Fitting an antibody to ribonuclease P protein component 4

A surface that mixes charged side chains, small hydrophobic groups and exposed backbone asks several things of a binder at once. Covering its nonpolar parts also strips water from nearby polar groups, which then need new partners. The site considered here, on ribonuclease P protein component 4 from an unclassified Candidatus Micrarchaeota organism, posed this problem across its strands, its loops and a neighbouring helix.

Target sequence: MNAEEIARERIRKLLQMAREVLGKDEKLSKRYVELAKRIAMRHRIKLGNKLFCKKCGTIFVQGKTLRVRVSNKIPVYVCLACGAARKVGARATFK

Starting antibody Fv: VH: QITLKESGPTLVKPTQTLTLTCTVSGFSLTSYLVHWIRQPPGKALEWLGVIYRTGITNYNAAFMSRLTITKDNSKNQVVLTMNNMDPVDTATYYCARQSLSISAFDYWGQGTLVTVSS VL: DIQMTQSPSSLSASVGDRVTITCKASQDVSNVLAWYQQKPGKAPKLLIYDATKRFTGVPDRFSGSGYGTDFTFTISSLQPEDIATYFCQQLNQEPLTFGQGTKLEIK

The two are predicted to dock like this:
Amino acid sequence: MNAEEIARERIRKLLQMAREVLGKDEKLSKRYVELAKRIAMRHRIKLGNKLFCKKCGTIFVQGKTLRVRVSNKIPVYVCLACGAARKVGARATFK
Amino acid sequence: QITLKESGPTLVKPTQTLTLTCTVSGFSLTSYLVHWIRQPPGKALEWLGVIYRTGITNYNAAFMSRLTITKDNSKNQVVLTMNNMDPVDTATYYCARQSLSISAFDYWGQGTLVTVSS
Amino acid sequence: DIQMTQSPSSLSASVGDRVTITCKASQDVSNVLAWYQQKPGKAPKLLIYDATKRFTGVPDRFSGSGYGTDFTFTISSLQPEDIATYFCQQLNQEPLTFGQGTKLEIK
Repeated sequence: MNAEEIARERIRKLLQMAREVLGKDEKLSKRYVELAKRIAMRHRIKLGNKLFCKKCGTIFVQGKTLRVRVSNKIPVYVCLACGAARKVGARATFK
Repeated sequence: QITLKESGPTLVKPTQTLTLTCTVSGFSLTSYLVHWIRQPPGKALEWLGVIYRTGITNYNAAFMSRLTITKDNSKNQVVLTMNNMDPVDTATYYCARQSLSISAFDYWGQGTLVTVSS
Repeated sequence: DIQMTQSPSSLSASVGDRVTITCKASQDVSNVLAWYQQKPGKAPKLLIYDATKRFTGVPDRFSGSGYGTDFTFTISSLQPEDIATYFCQQLNQEPLTFGQGTKLEIK
């Protein structure tokens, strides 16, 4: 078990904790996302663009904090916490 | 107690601009989304748009060229402005809120009928 | 845009009957679907959210089921006060869209 594997497990746990506390304590939920981002940065782990809002730090939960919009046939993720919209996979026509 | 109430003119002439105000109580506009919806007489509800907690907006493409939603958090007011009204825009207009906990419009205003007629 | 199609458009039932209304989405909406009751001249009232969850204060004779594109709303034992129009709404994708409604009458 190496340092990257440990870091990835900690990131997964923090993101799951962020989802679990979202309805109870939004500020704490964002704190867990921030901690996960700092671990990822330290270990040069790339986080996908489908996990949280990069503008406000809100964890994405479908139907709660995340909604989809289609613009010019491209899916756009909309953060319901702040309204920020972002094209997801600008080249999502390929796997 | 959570309330939303739409206010504004009930009769508008064609080509005029409609301005409706949704006044809210019992919750903060910094914590909830507010939507505008309309219902033409005898027809289905139509979503017009949303203003997010931050003031960012999104509109139904069918109306976006003539629709503006703004808010003043300190006054508990969300304002709908719709330009170039036409008789087909005759409808009951509602504001409604959405939380981040419930994927639905949990509270609605009573609605205001707006008639567009010469 | 996601079209929401309800069936039936109207129906008549007796007090005590089980009533079923369906709602079909033209695209997957996951569980992000709500059911509303609207009485004449009044604003809609939320009954069901997340396809299956009753909103606060809603009697347990009202229920919802489904996921994806096919959704069902049920009144287990119809009461006289349930005369209304019922409609679904998807909130998974903008623009948000509503079913055209089912008018429920008591025989």

All structures and all gains or losses in binding described here came from computation, and none was checked by experiment. Residues are numbered sequentially along each chain, without an antibody numbering scheme.

In the starting model, the heavy chain covered the target's Val78 and its loop from Leu80 to Gly83, and reached Glu26 on the target helix. Both antibody chains met the target's Gly63, Lys64, Arg67 and Arg69. Each round was compared with the parent sequence, meaning the best design up to that point.

Round 1. Methionine in place of heavy-chain Thr54, in CDR-H2, was predicted to destabilize the complex. Threonine had rested against target Cys82 and hydrogen-bonded to its backbone. Methionine kept the packing but had no hydroxyl for the bond, which probably explained the loss. The parent sequence was kept.

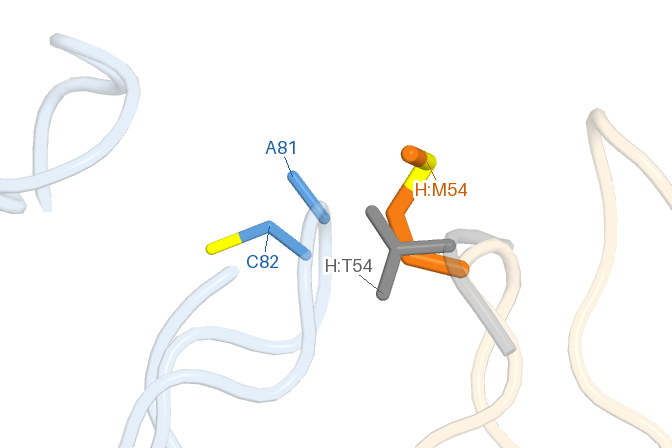
Methionine in place of heavy-chain Thr54 near target Ala81 and Cys82, with the old side chain gray, the new one orange and target residues blue. Only one of the repeated predictions is pictured each time, with dashes for its possible hydrogen bonds; the text goes by what most predictions agree on, which may be fewer bonds.

Round 2. With tryptophan in place of heavy-chain Gln98, in CDR-H3, predicted binding was much weaker. Glutamine had hydrogen-bonded to target Arg67. The variant could not be placed reliably on the target, so its contacts were unknown, although the large indole ring may simply have lacked room. Glutamine stayed.

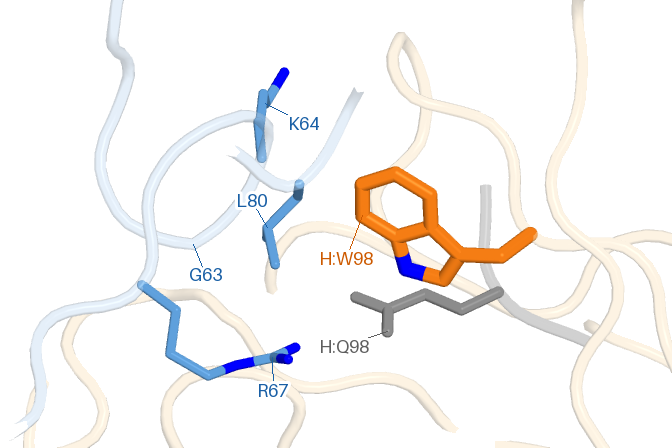
Tryptophan in place of heavy-chain Gln98, with target Gly63, Lys64, Arg67 and Leu80.

Round 3. Valine in place of heavy-chain Ile56, together with phenylalanine in place of light-chain Ser30, left predicted binding about the same. In CDR-H2, valine lay against target Gly83 as isoleucine had. In CDR-L1, phenylalanine packed against target Gln62, which serine had only grazed. The pair added contact without a net benefit, and neither substitution was carried forward.

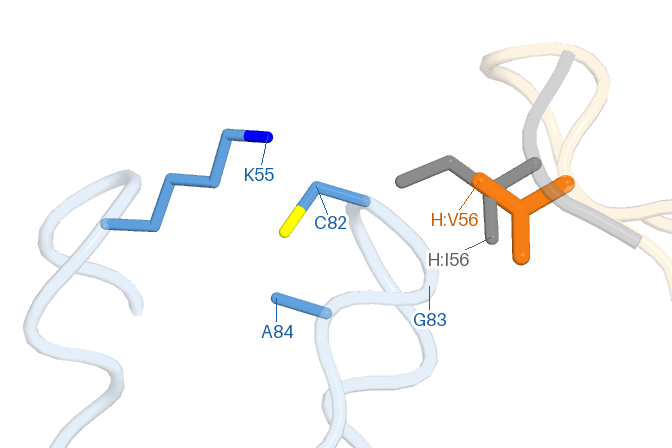
Valine in place of heavy-chain Ile56, with target Lys55, Cys82, Gly83 and Ala84.

Round 4. Serine in place of light-chain Leu91, in CDR-L3, made little difference to predicted binding. Both residues hydrogen-bonded to target Arg67 through their own backbone, which probably explained why such different side chains served equally well. The parent sequence retained leucine.

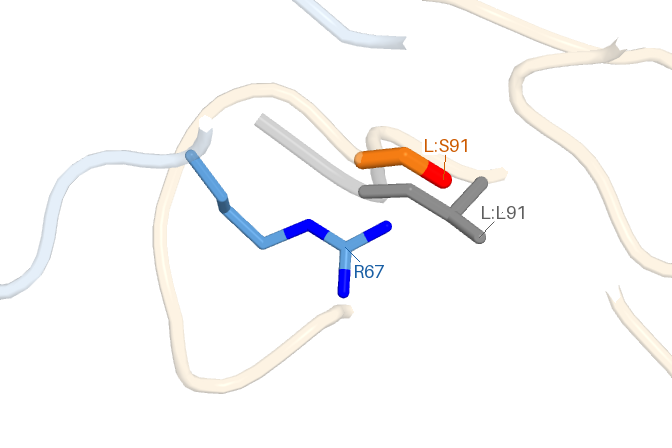
Serine in place of light-chain Leu91, with target Arg67.

Round 5. Tryptophan in place of heavy-chain Ile102, in CDR-H3, was predicted to leave the stability of the complex essentially unchanged. Either side chain only brushed target Lys64, so the larger ring apparently found no additional surface to cover. The substitution was not adopted.

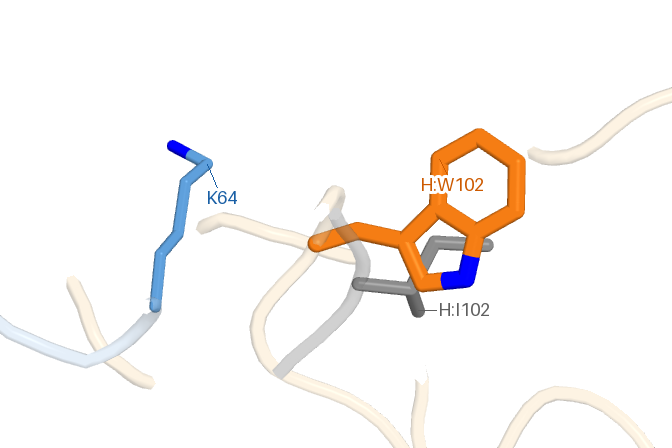
Tryptophan in place of heavy-chain Ile102, with target Lys64.

Round 6. Methionine in place of heavy-chain Arg53, in CDR-H2, weakened predicted binding. Arginine had formed a salt bridge with target Glu26, hydrogen-bonded to the backbone of target Ala81 and packed against that residue. Methionine preserved only the packing. It also removed a positive charge close to target Lys30, but any relief from repulsion seemed too small to repay the lost polar contacts. Arginine was kept.

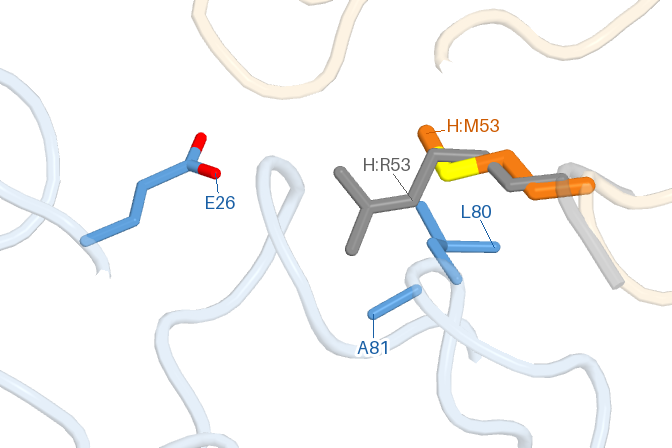
Methionine in place of heavy-chain Arg53, with target Glu26, Leu80 and Ala81.

Round 7. Tryptophan in place of heavy-chain Leu100, in CDR-H3, was predicted to destabilize the complex. Leucine had sat against target Leu80 and Ala81, whereas tryptophan lay against target Leu22, Gly23 and Thr65. The salt bridge between light-chain Glu94 and target Arg69 also disappeared. The ring was probably too large for the original niche, and its new contacts did not appear to compensate. Leucine stayed.

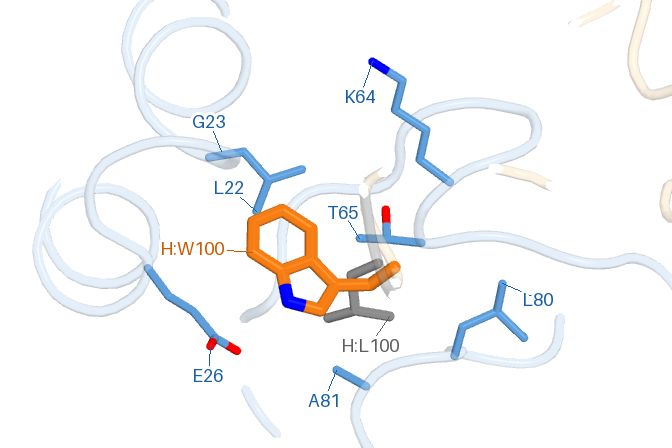
Tryptophan in place of heavy-chain Leu100, with target residues including Leu22, Gly23, Thr65, Leu80 and Ala81.

Round 8. Methionine in place of heavy-chain Leu33, together with phenylalanine in place of heavy-chain Tyr52, was predicted to stabilize the complex. In CDR-H1, methionine took over the contact with target Leu80. In CDR-H2, phenylalanine covered target Val78, Leu80 and Gly83, as tyrosine had. Nearby, heavy-chain Asn58 lost its hydrogen bond and packing with target Arg69, so the contacts alone did not explain the gain. A flexible side chain and a ring without a hydroxyl may have suited this nonpolar patch better, but neither substitution could be credited separately. Both entered the parent sequence.

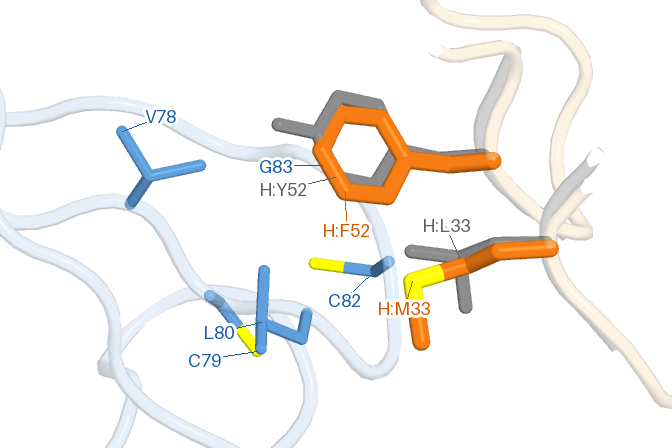
Phenylalanine in place of heavy-chain Tyr52 and methionine in place of heavy-chain Leu33, with target Val78, Cys79, Leu80, Cys82 and Gly83.

Round 9. With serine in place of heavy-chain Gln98, predicted binding was about level with that of the new parent sequence. Serine gave up the hydrogen bond to target Arg67 and made no lasting target contact. Elsewhere, heavy-chain Asn58 and Ser101 gained hydrogen bonds to target Arg69 and Lys64, respectively, while some packing on target Gln62 and Gly63 was lost. Glutamine's bond thus seemed either modest in value or replaceable, which pointed to bulk as the likelier problem with tryptophan. Serine was not carried forward.

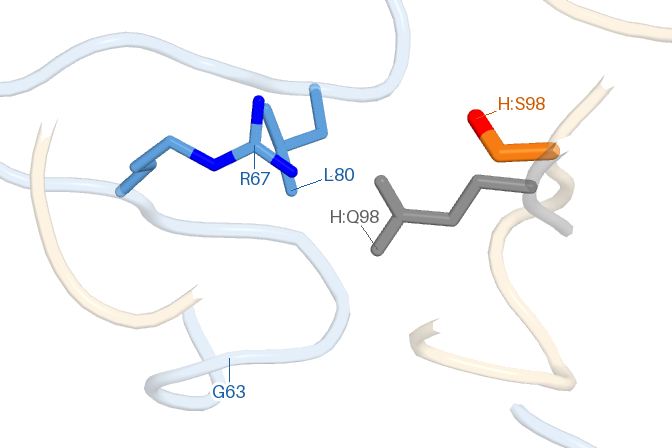
Serine in place of heavy-chain Gln98, with target Gly63, Arg67 and Leu80.

Round 10. Methionine in place of heavy-chain Asn58, in CDR-H2, gave weaker predicted binding. In the parent sequence, asparagine made only glancing contact with target Arg69 and Val78. Methionine packed against that valine, while heavy-chain Phe52 lost its contact with it and touched target Cys82. Methionine may have competed with the ring while offering nothing to the nearby positive charge, and it was set aside.

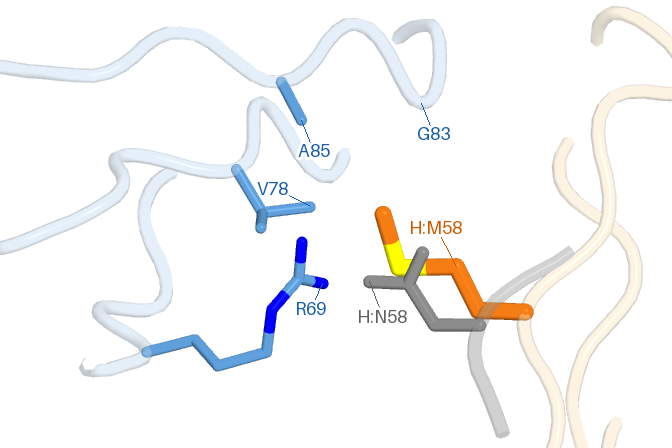
Methionine in place of heavy-chain Asn58, with target Arg69, Val78, Gly83 and Ala85.

Round 11. Aspartate in place of heavy-chain Ser103, in CDR-H3, was predicted to destabilize the complex severely. Serine had fitted against target Gly63 and hydrogen-bonded to its backbone. No dependable bound arrangement emerged for the variant, so any explanation was tentative. A carboxylate cannot donate a hydrogen bond as a hydroxyl can, and burying it may have been costly even with target Lys64 nearby. Serine remained.

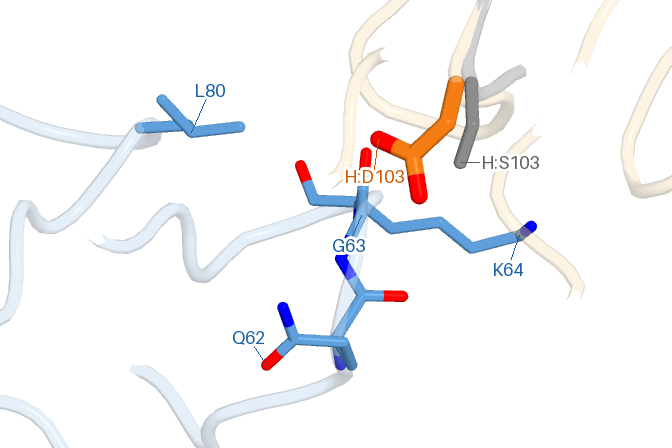
Aspartate in place of heavy-chain Ser103, with the variant laid onto the parent's pose beside target Gln62, Gly63, Lys64 and Leu80.

Round 12. With leucine in place of heavy-chain Arg53, predicted binding was far weaker. Leucine could supply neither the salt bridge to target Glu26 nor the side-chain hydrogen bond to target Ala81. The modelled complex was too uncertain to show why the penalty was larger than it had been for methionine. The parent sequence stood.

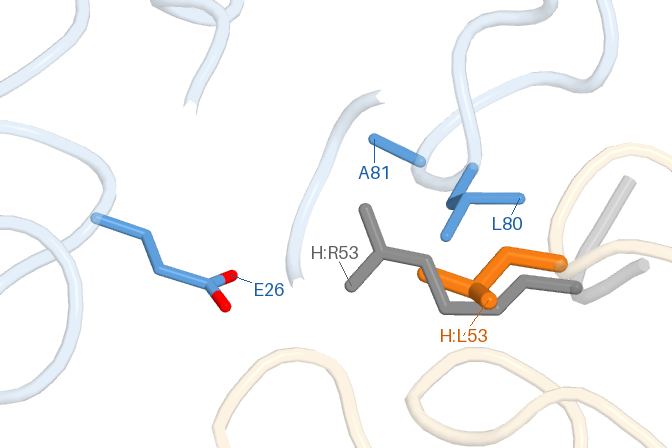
Leucine in place of heavy-chain Arg53, with target Glu26, Leu80 and Ala81.

Round 13. Histidine in place of heavy-chain Arg53 was predicted to destabilize the complex. It preserved both the packing and the hydrogen bond at target Ala81, but lost the salt bridge with target Glu26. Some packing elsewhere, on target Val78, Gly63 and Gln62, also fell away. Because histidine is shorter and mostly neutral, the result suggested that arginine's reach and charge mattered beyond its hydrogen bond. Arginine was again retained.

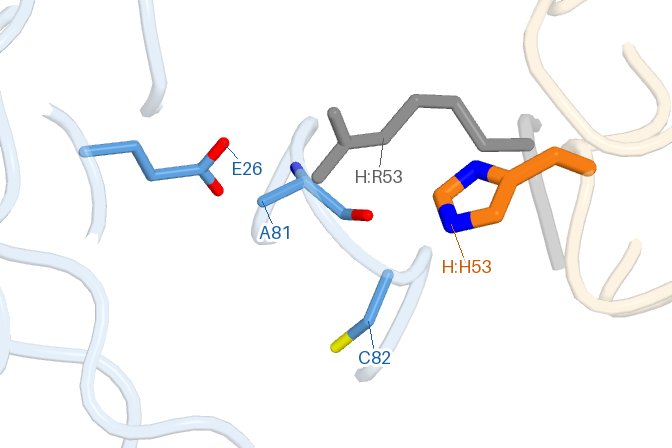
Histidine in place of heavy-chain Arg53, with target Glu26, Ala81 and Cys82.

Round 14. Methionine in place of heavy-chain Arg53, combined with phenylalanine in place of light-chain Asn92, made predicted binding weaker. Methionine again kept only the packing on target Ala81. In CDR-L3, phenylalanine still touched target Gln62 but lacked asparagine's hydrogen bond to it. Among other shifts, heavy-chain Met33 lost its packing on target Leu80. Since methionine at heavy-chain position 53 had already been unfavorable alone, the light-chain contribution remained unclear. Neither substitution was kept.

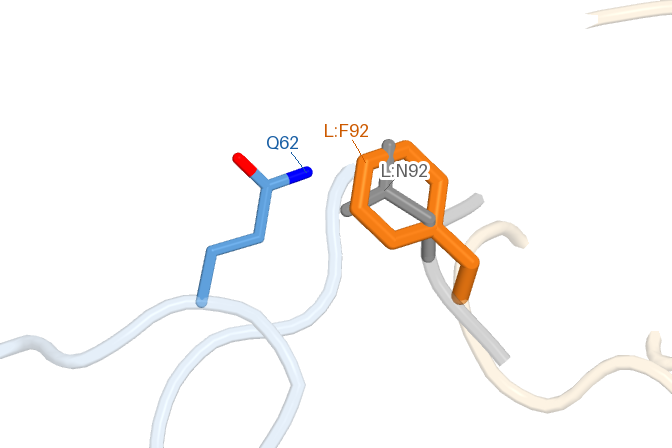
Phenylalanine in place of light-chain Asn92, with target Gln62.

Round 15. With glutamate in place of heavy-chain Gln98, predicted binding was stronger. The hydrogen bond to target Arg67 became a salt bridge, with almost no change in side-chain size. Heavy-chain Phe52 gained contact with target Cys82, the backbone of heavy-chain Ser101 bonded to target Lys64, and some packing on target Gln62 and Gly63 was lost. Those shifts had also accompanied serine at this position without a net benefit, so the charge pairing was the likeliest source of the gain. Glutamate joined the parent sequence.

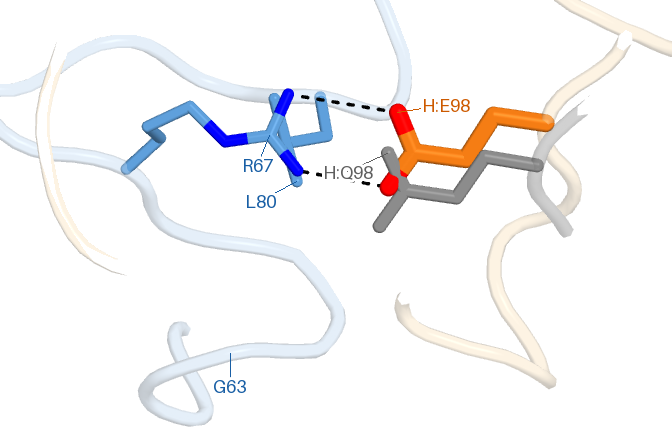
Glutamate in place of heavy-chain Gln98, with target Gly63, Arg67 and Leu80.

Round 16. Glutamate in place of heavy-chain Asn58 was predicted to stabilize the complex. Where asparagine had hardly reached target Arg69 and Val78, the longer glutamate packed against both and formed a salt bridge with the arginine. Methionine had also reached the valine yet fared worse than its parent, suggesting that complementary charge mattered more than length alone. The substitution was carried forward.

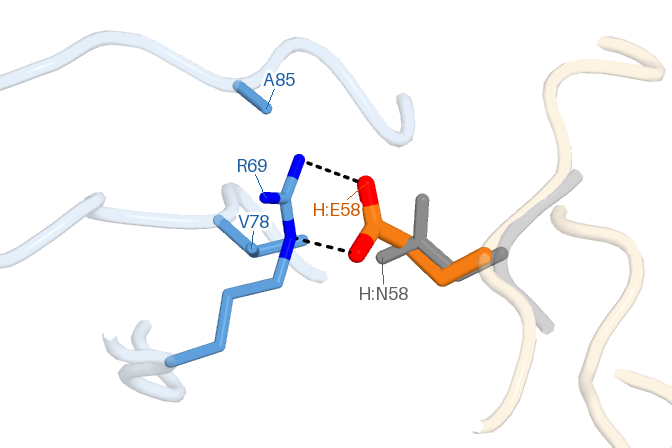
Glutamate in place of heavy-chain Asn58, with target Arg69, Val78 and Ala85.

The best design overall came from round 16. It carried heavy-chain Met33, Phe52, Glu58 and Glu98 with an unchanged light chain. Its predicted binding was far stronger than that of the starting antibody, and its interface was modelled with confidence.

Final antibody Fv: VH: QITLKESGPTLVKPTQTLTLTCTVSGFSLTSYMVHWIRQPPGKALEWLGVIFRTGITEYNAAFMSRLTITKDNSKNQVVLTMNNMDPVDTATYYCARESLSISAFDYWGQGTLVTVSS VL: DIQMTQSPSSLSASVGDRVTITCKASQDVSNVLAWYQQKPGKAPKLLIYDATKRFTGVPDRFSGSGYGTDFTFTISSLQPEDIATYFCQQLNQEPLTFGQGTKLEIK

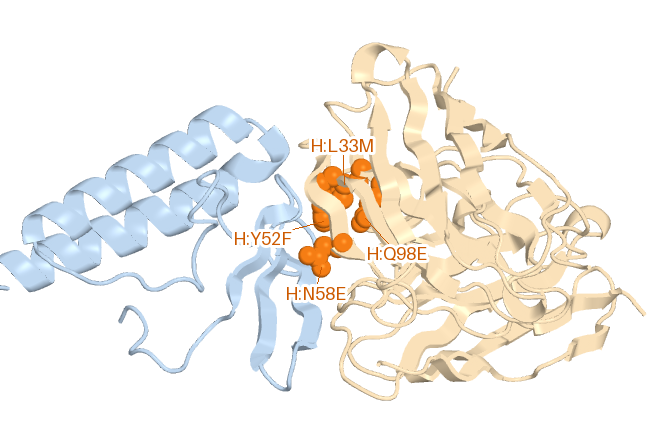
The whole final complex, with the target pale blue, the antibody pale orange and the side chains that differ from the start shown as orange spheres.

Against this target, the predictions favored well-placed opposite charges around a closely fitted nonpolar patch. Glutamates at heavy-chain positions 98 and 58 paired with target Arg67 and Arg69, and arginine at heavy-chain position 53, facing target Glu26, outperformed every replacement tried. Light-chain Asp50 and Glu94 added salt bridges to target Lys64 and Arg69, though neither was varied. The patch around target Val78, Leu80 and Ala81 was best served by the hydrophobic combination of heavy-chain Met33, Phe52 and Leu100. The exposed backbone of target Cys82 and Gly63 suited small hydroxyl side chains, heavy-chain Thr54 and Ser103.

The predictions disfavored tryptophan at heavy-chain positions 98 and 100, nonpolar replacements at heavy-chain positions 53, 54 and 58, and aspartate at heavy-chain position 103, while larger rings at the fringe brought no evident gain. Added negative charge improved predicted binding where it met a target arginine directly.